Student: The target is a winged helix DNA-binding domain-containing protein from an Acidobacteriota bacterium: MLIVLQTGSGLFVDFDRHLTSSARLSIVAALVNNDRLSFTELKARTGLADGNLHIQTKKLEEHGYLIKTKAPRGGRSVTFFHLSTEGLGAFELHIRKLQRILDARVTLPMPVSRVEYQDASRVW

The starting design is a 91-residue minibinder: SNESKYDGYDKGENSDSIFVNGKEYPAKAGNKESLKEAFSKFSTEELKEFVKALRELEEKGAEDYPEEEEEDKKIAKKYADIAEEVLKERQ

In silico complex, binder last:
Amino acid sequence: MLIVLQTGSGLFVDFDRHLTSSARLSIVAALVNNDRLSFTELKARTGLADGNLHIQTKKLEEHGYLIKTKAPRGGRSVTFFHLSTEGLGAFELHIRKLQRILDARVTLPMPVSRVEYQDASRVW
Amino acid sequence: SNESKYDGYDKGENSDSIFVNGKEYPAKAGNKESLKEAFSKFSTEELKEFVKALRELEEKGAEDYPEEEEEDKKIAKKYADIAEEVLKERQ
């Protein structure tokens, strides 16, 4: 079992920086189960303010995790957001990393890693 | 290409846009003149609310890694500054 002791969630494992943001993770998660979402639909599902959602969707698109298309809706051309194949793969990997952390907890006799601190290594 | 799996939605859909209050207008993120033109299409009230949200993001950040948070603040400042130029021109 690998133990990393630092502040911040991304410092415990080698997480994808594009998915460690709560905003970007929320955007990707909303798109995993929806073939496409408009900006308004994505905003409703993520709870992000317009400016933040715009910035974060642009970052995801520039990295290649998010694709934009336009299609007609109500007589207007509307932008729809889609998760790319790469974005889906990156999200799946992110979930597997989290699952591995959780599985390491289950394999210990106690869910507290201090058990090893209790054994013998507590002396220096 | 990888993005072509959505062929049924093909148009000029890969062009940049600005989204304010559920409305969308074309804009290029690296082009100030393009951004100003797009912002000019929104009402003064809509644009003021957009600027307010961006100034809050500039102040507080977006709960990101420190490096990403500084970039988010810089982008928020850029967009807010440009949108405020449009608002000032309306006064």

Where do they meet?

Tutor: Every structure and outcome here is a model's prediction, not an experimental result. The binder's strands set Phe19 against target Phe39, Thr79 and Phe81, while binder Glu24 hydrogen-bonds to that threonine. Its third and fourth helices cover the target's helical stretch from Asp50 to Lys59, and acidic binder residues pair with target Arg17, Arg24 and Lys59.

Student: I'm thinking about F19W/E69D for the binder. Is it worth it?

Tutor: Probably, yes. A gain in binding is predicted, making this mutant the incumbent, the design to build on. Binder Trp19 keeps the phenylalanine's partners and also reaches target His54, so the larger ring plausibly fills this aromatic patch better. Binder position 69 has no lasting contact either way, though neither substitution is tested alone.

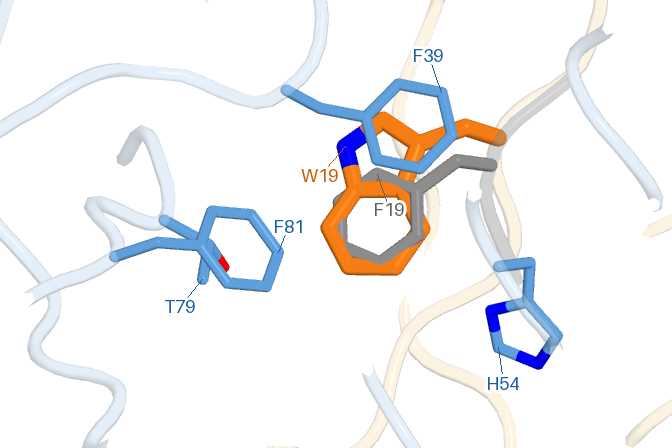
F19W, with the old side chain gray, the new one orange, and target Phe39, His54, Thr79 and Phe81 blue. Each close-up shows one of several predicted models, with close polar atoms joined by dashes; some don't hold up in repeat predictions, and the text doesn't count them.

Student: Does G22R/L54M bind better or worse than the incumbent?

Tutor: Worse, by prediction. Binder Arg22 lies against target Phe39 and Thr40, where glycine made little contact, and binder Met54 meets target Gly51 more fully. But the binder shifts, losing hydrogen bonds to target His54 and the Thr79 backbone. The new side chains may nudge it out of place.

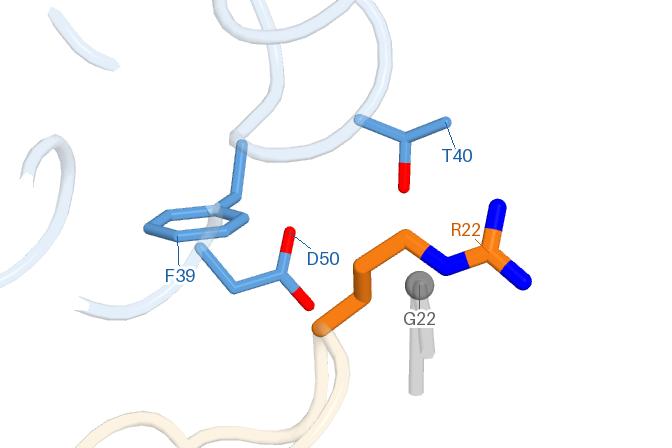
G22R beside target Phe39, Thr40 and Asp50.

Student: Does F50Y give the target a stronger partner?

Tutor: Yes, a stronger one is predicted, and it carries forward. In the binder's third helix, Phe50 touches target Asp50, while Tyr50 also reaches Gly51. A hydroxyl may suit that polar spot. The pose moves too, with binder Asp16 replacing Tyr79 as hydrogen-bond partner to target His54, so the benefit could be indirect.

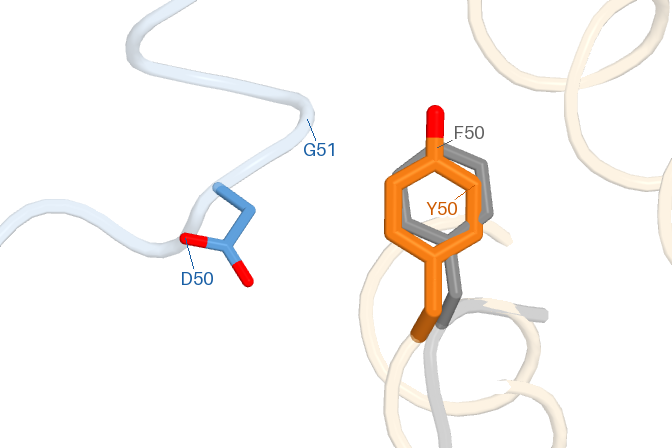
F50Y beside target Asp50 and Gly51.

Student: Should W19F/Y65D/D72E count as a gain-of-binding mutant?

Tutor: No, a large loss is predicted. Binder Phe19 gives up target His54. Binder Asp65 gains a salt bridge to target Arg17 but loses tyrosine's hydrogen bond to the target's backbone, and binder Glu72 adds a bridge to target Arg24. The pose shifts, and the added charge pairs apparently cannot repay what is lost.

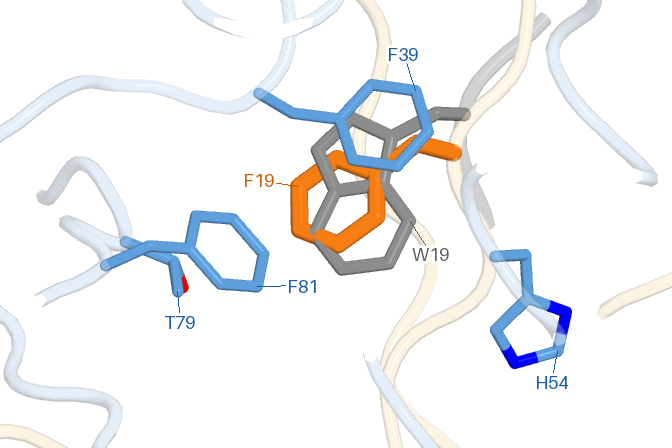
W19F among target Phe39, His54, Thr79 and Phe81.

Student: Would dropping V20H/A62D/E68D mean missing a better binder?

Tutor: No, drop it; predicted binding declines sharply. In the incumbent, Val20 grazes target Asp50, Ala62 grazes target Gln56, and Glu68 pairs with target Arg24. The mutant cannot be placed reliably, so contacts cannot identify the harmful substitution.

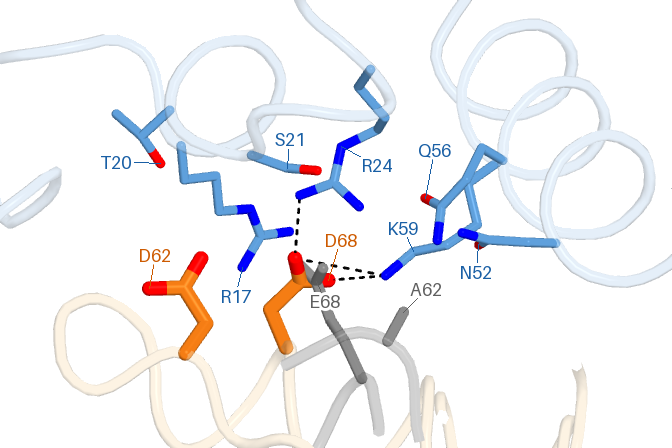
E68D and A62D with target Arg17, Thr20, Ser21, Arg24, Asn52, Gln56 and Lys59.

Student: What does G22M/A76V do to binding?

Tutor: It is expected to become much weaker. Binder Gly22 skims target Thr40 and Asp50, and binder Ala76 skims target Ile55. With both enlarged, no dependable pose emerges. Arginine at binder position 22 also accompanies a loss, so that loop may need glycine's size or flexibility, though neither replacement is isolated.

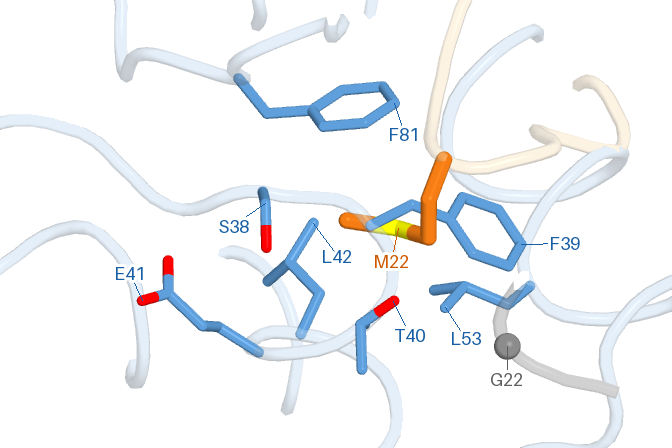
G22M laid onto the incumbent's pose, near target Phe39, Thr40, Leu53 and Phe81.

Student: Is Y25V/E68D/I75L worth making?

Tutor: Probably, yes; binding is predicted to rise, and all three carry forward. Binder Glu68 pairs with target Arg24, whereas the shorter Asp68 also engages Arg17 and Lys59, perhaps sitting more centrally in that basic cluster. Binder Leu75 keeps isoleucine's contact with target Ile55, and binder position 25 stays off the interface. The credit cannot be divided.

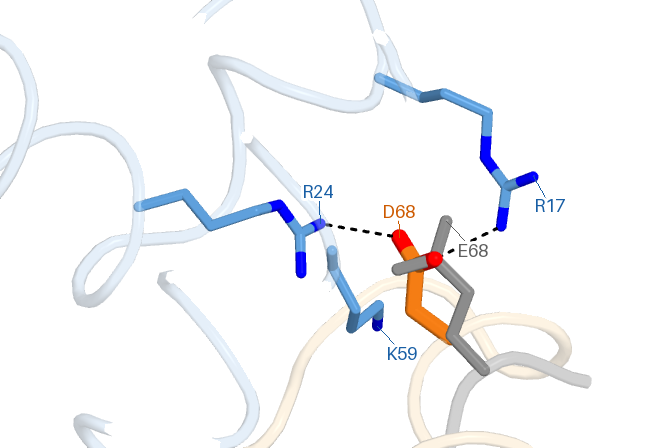
E68D among target Arg17, Arg24 and Lys59.

Student: Tell me whether D16E/E24Q leaves binding better or worse.

Tutor: Far worse, as modelled. Binder Asp16 hydrogen-bonds to target His54 and pairs with target Lys68, while the longer Glu16 only brushes the surface. Binder Gln24 still bonds to target Thr79, but no longer to its backbone. These polar contacts seem sensitive to length and charge.

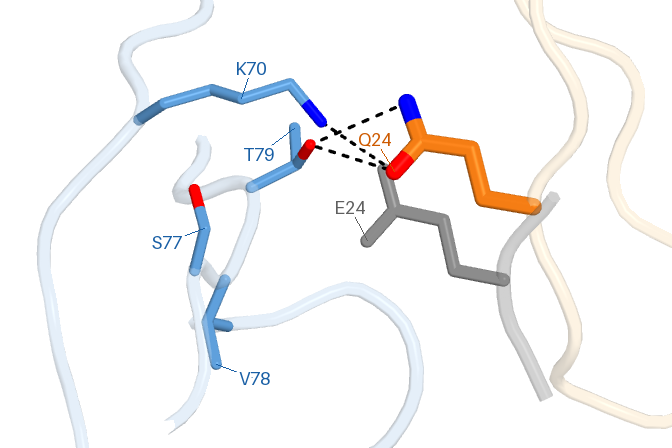
E24Q beside target Lys70, Ser77, Val78 and Thr79.

Student: Would D16P/W19F be a stronger partner than the incumbent?

Tutor: No, a much weaker one is predicted, with no trustworthy placement. Both replaced residues contact target His54 in the incumbent. Proline lacks aspartate's carboxylate and can distort a strand, while phenylalanine offers less surface than tryptophan. Either could contribute.

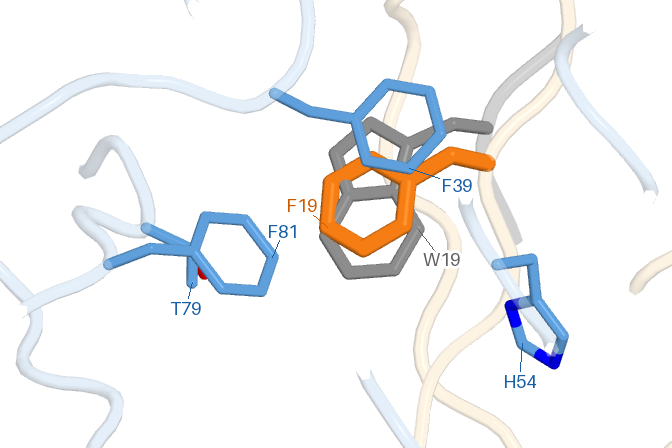
W19F with target Phe39, His54, Thr79 and Phe81.

Student: Is Y6W a gain-of-binding substitution?

Tutor: No, it is predicted to lose binding. Tyr6, in the binder's first helix, only brushes target Lys70, and tryptophan finds no lasting partner. Elsewhere, binder Asp16 packs less against target His54 while binder Asp72 gains a bridge to target Arg24. These mixed changes don't clearly explain the loss.

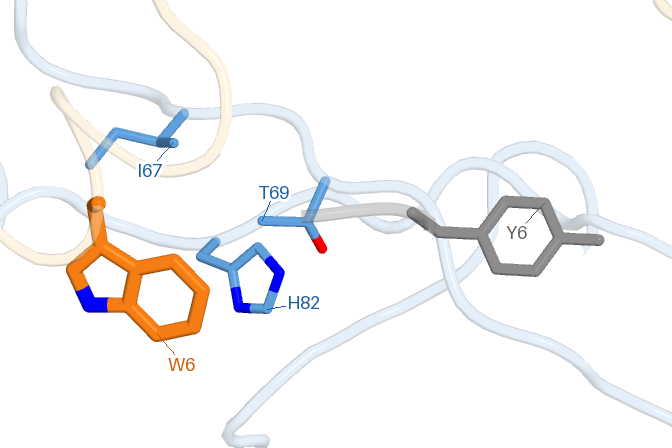
Y6W near target Ile67, Thr69 and His82, with the old binder laid onto the new pose.

Student: If I skip Y9L, do I miss a better binder?

Tutor: No, predicted binding is about the same, so the incumbent stays. Binder Tyr9 rests against target Ile67 and Lys68; leucine keeps only Ile67. A new backbone hydrogen bond between binder Gly8 and target Lys70 may compensate.

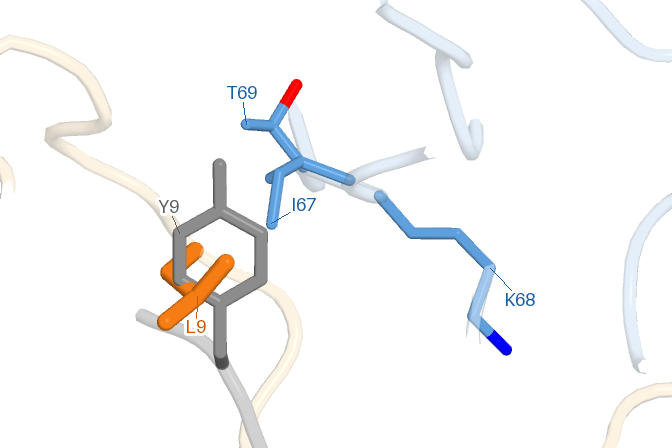
Y9L beside target Ile67, Lys68 and Thr69.

Student: What consequence does Y6F have?

Tutor: Essentially none is predicted, and binder Tyr6 stays. Phenylalanine loses the glancing contact with target Lys70, suggesting that the hydroxyl matters little. A ring of similar size seems easier to accommodate than tryptophan's.

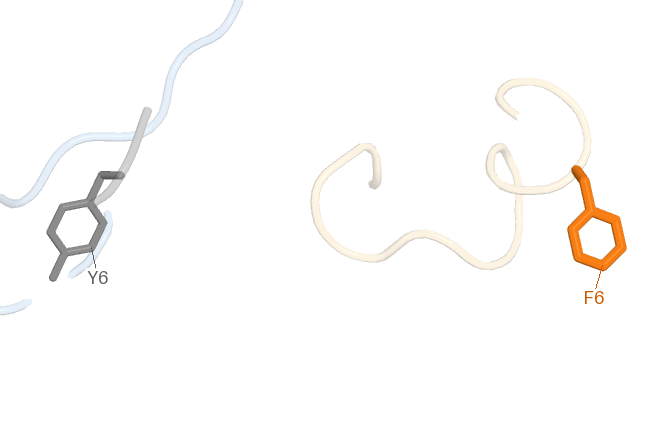
Y6F with the old binder laid onto the new pose and no target residue close enough to draw.

Student: I'm considering L54T/L75R. Is it worthwhile?

Tutor: Probably not; binding is predicted to fall steeply. Binder Leu54 covers target Gly51, and binder Leu75 meets target Ile55. The mutant has no reliable pose, but polar replacements plausibly spoil that nonpolar packing, and arginine would bring positive charge near target Lys58 and Lys59.

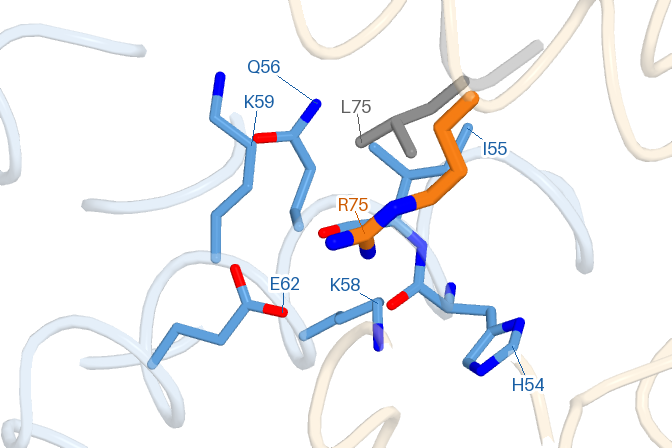
L75R laid onto the incumbent's pose, near target His54, Ile55, Lys58, Lys59 and Glu62.

Student: Is Y9L/D16L/W19F better or worse than the incumbent?

Tutor: Much worse in the prediction, and its position is uncertain. Leucine cannot reproduce binder Asp16's polar bonds to target His54 and Lys68, and the ring at binder position 19 shrinks again. Since Y9L alone is neutral, suspicion falls on the other two.

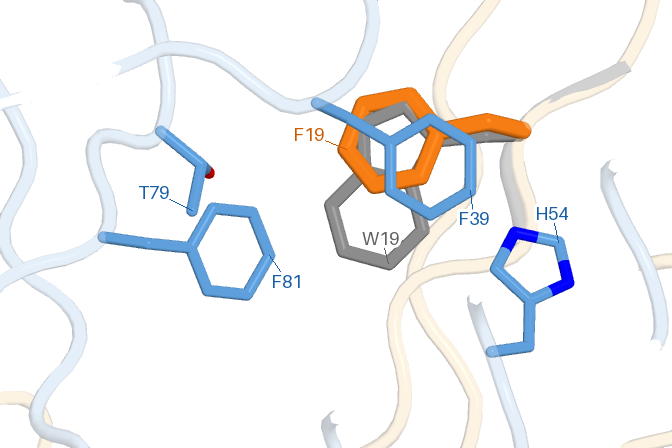
W19F near target Phe39, His54, Thr79 and Phe81.

Student: Does the target get a stronger partner in Y9W/S17D?

Tutor: No, a weaker one is expected. Binder Trp9 loses tyrosine's packing against target Ile67 and Lys68. Binder Asp17 keeps serine's backbone bond to target His54 and pairs with Lys68, but binder Asp16 loses its own bridge to that lysine. The charge pair seems merely to move while packing is lost.

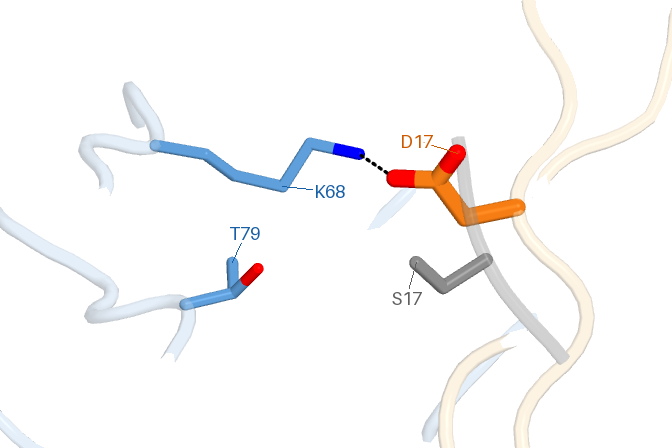
S17D beside target Lys68 and Thr79.

Student: Should I class L54F/E67Y/E71D as gaining binding?

Tutor: No, it loses heavily in the model, with no credible pose. Tyrosine removes the charge that binder Glu67 offers target Arg17, aspartate shortens binder Glu71's reach toward target Lys59, and phenylalanine may crowd target Gly51. Any of these could be responsible.

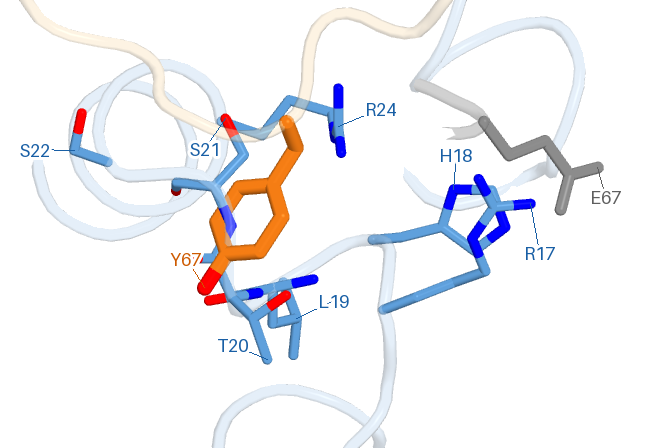
E67Y laid onto the incumbent's pose, near target Arg17, Thr20, Ser21 and Arg24.

Student: Would leaving out K11M/E24I cost me a better binder?

Tutor: No, leave it out; computed binding drops greatly, and the placement is unresolved. Binder Lys11 has no regular partner, whereas binder Glu24 hydrogen-bonds to the side chain and backbone of target Thr79. Isoleucine's side chain can do neither, making it the likelier cause.

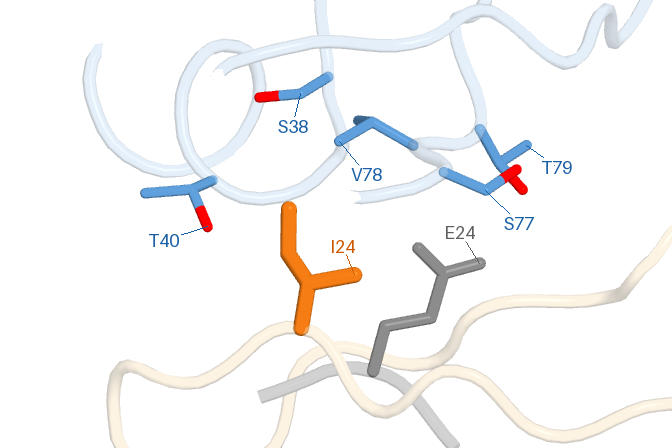
E24I near target Ser38, Thr40, Ser77, Val78 and Thr79.

Student: How does V20H/K78F affect binding?

Tutor: Binding is predicted to strengthen, and this becomes the incumbent. Where binder Val20 only grazes target Asp50, His20 hydrogen-bonds to it. Binder position 78 makes no persistent contact before or after. The new bond may outweigh losses elsewhere, including binder Tyr50's packing against target Asp50 and binder Asp16's bridge to target Lys68, but K78F could contribute indirectly.

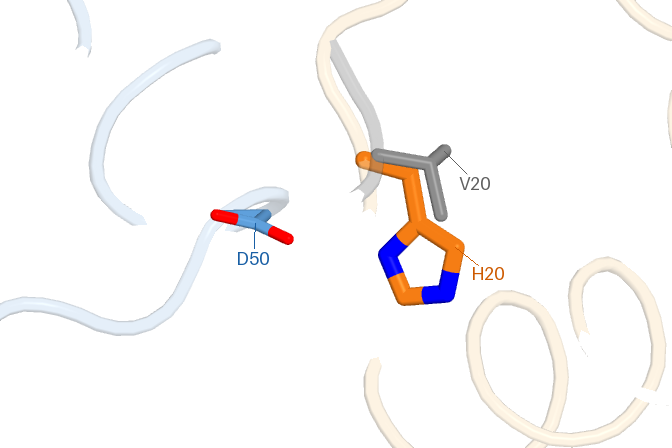
V20H beside target Asp50.

Student: Which design is best overall?

Tutor: That one, carrying F19W/V20H/Y25V/F50Y/E68D/E69D/I75L/K78F. It is predicted to bind far better than the start, with a confidently modelled interface: SNESKYDGYDKGENSDSIWHNGKEVPAKAGNKESLKEAFSKFSTEELKEYVKALRELEEKGAEDYPEDDEEDKKLAKFYADIAEEVLKERQ

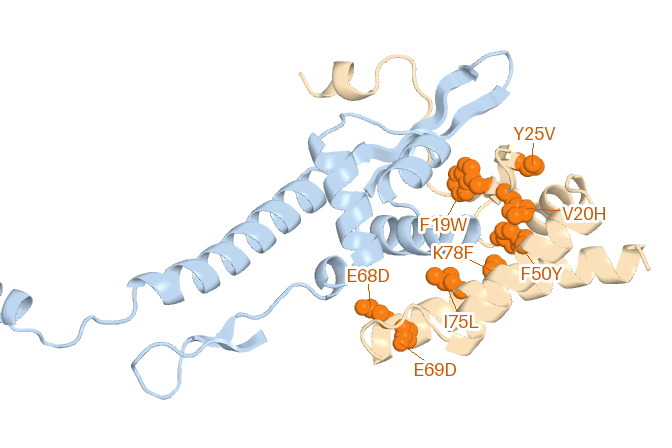
The final complex, with the target pale blue, the binder pale orange, and side chains that differ from the start as orange spheres.

Student: So what does this target want from a binder?

Tutor: On the binder's strands, the predictions favor tryptophan at 19 against target Phe39, His54, Thr79 and Phe81. Around it they favor specific polar partners: binder Asp16 for target His54, binder His20 for target Asp50, and binder Glu24 for target Thr79.

On the binder's helices, they favor leucines at 54 and 75 over target Gly51 and Ile55, and acids at 67, 68, 71 and 72 facing target Arg17, Arg24 and Lys59. Tyrosine at binder position 50 is the only gain shown by a lone substitution, although its packing does not persist in the final design.

They disfavor tryptophan at binder position 6, and combinations that shrink Trp19, replace Asp16 or Glu24, enlarge Gly22 or make those leucines polar. Treat the grouped results cautiously: V20H and E68D both appear in a heavily losing mutant, yet both belong to the design with the best predicted binding.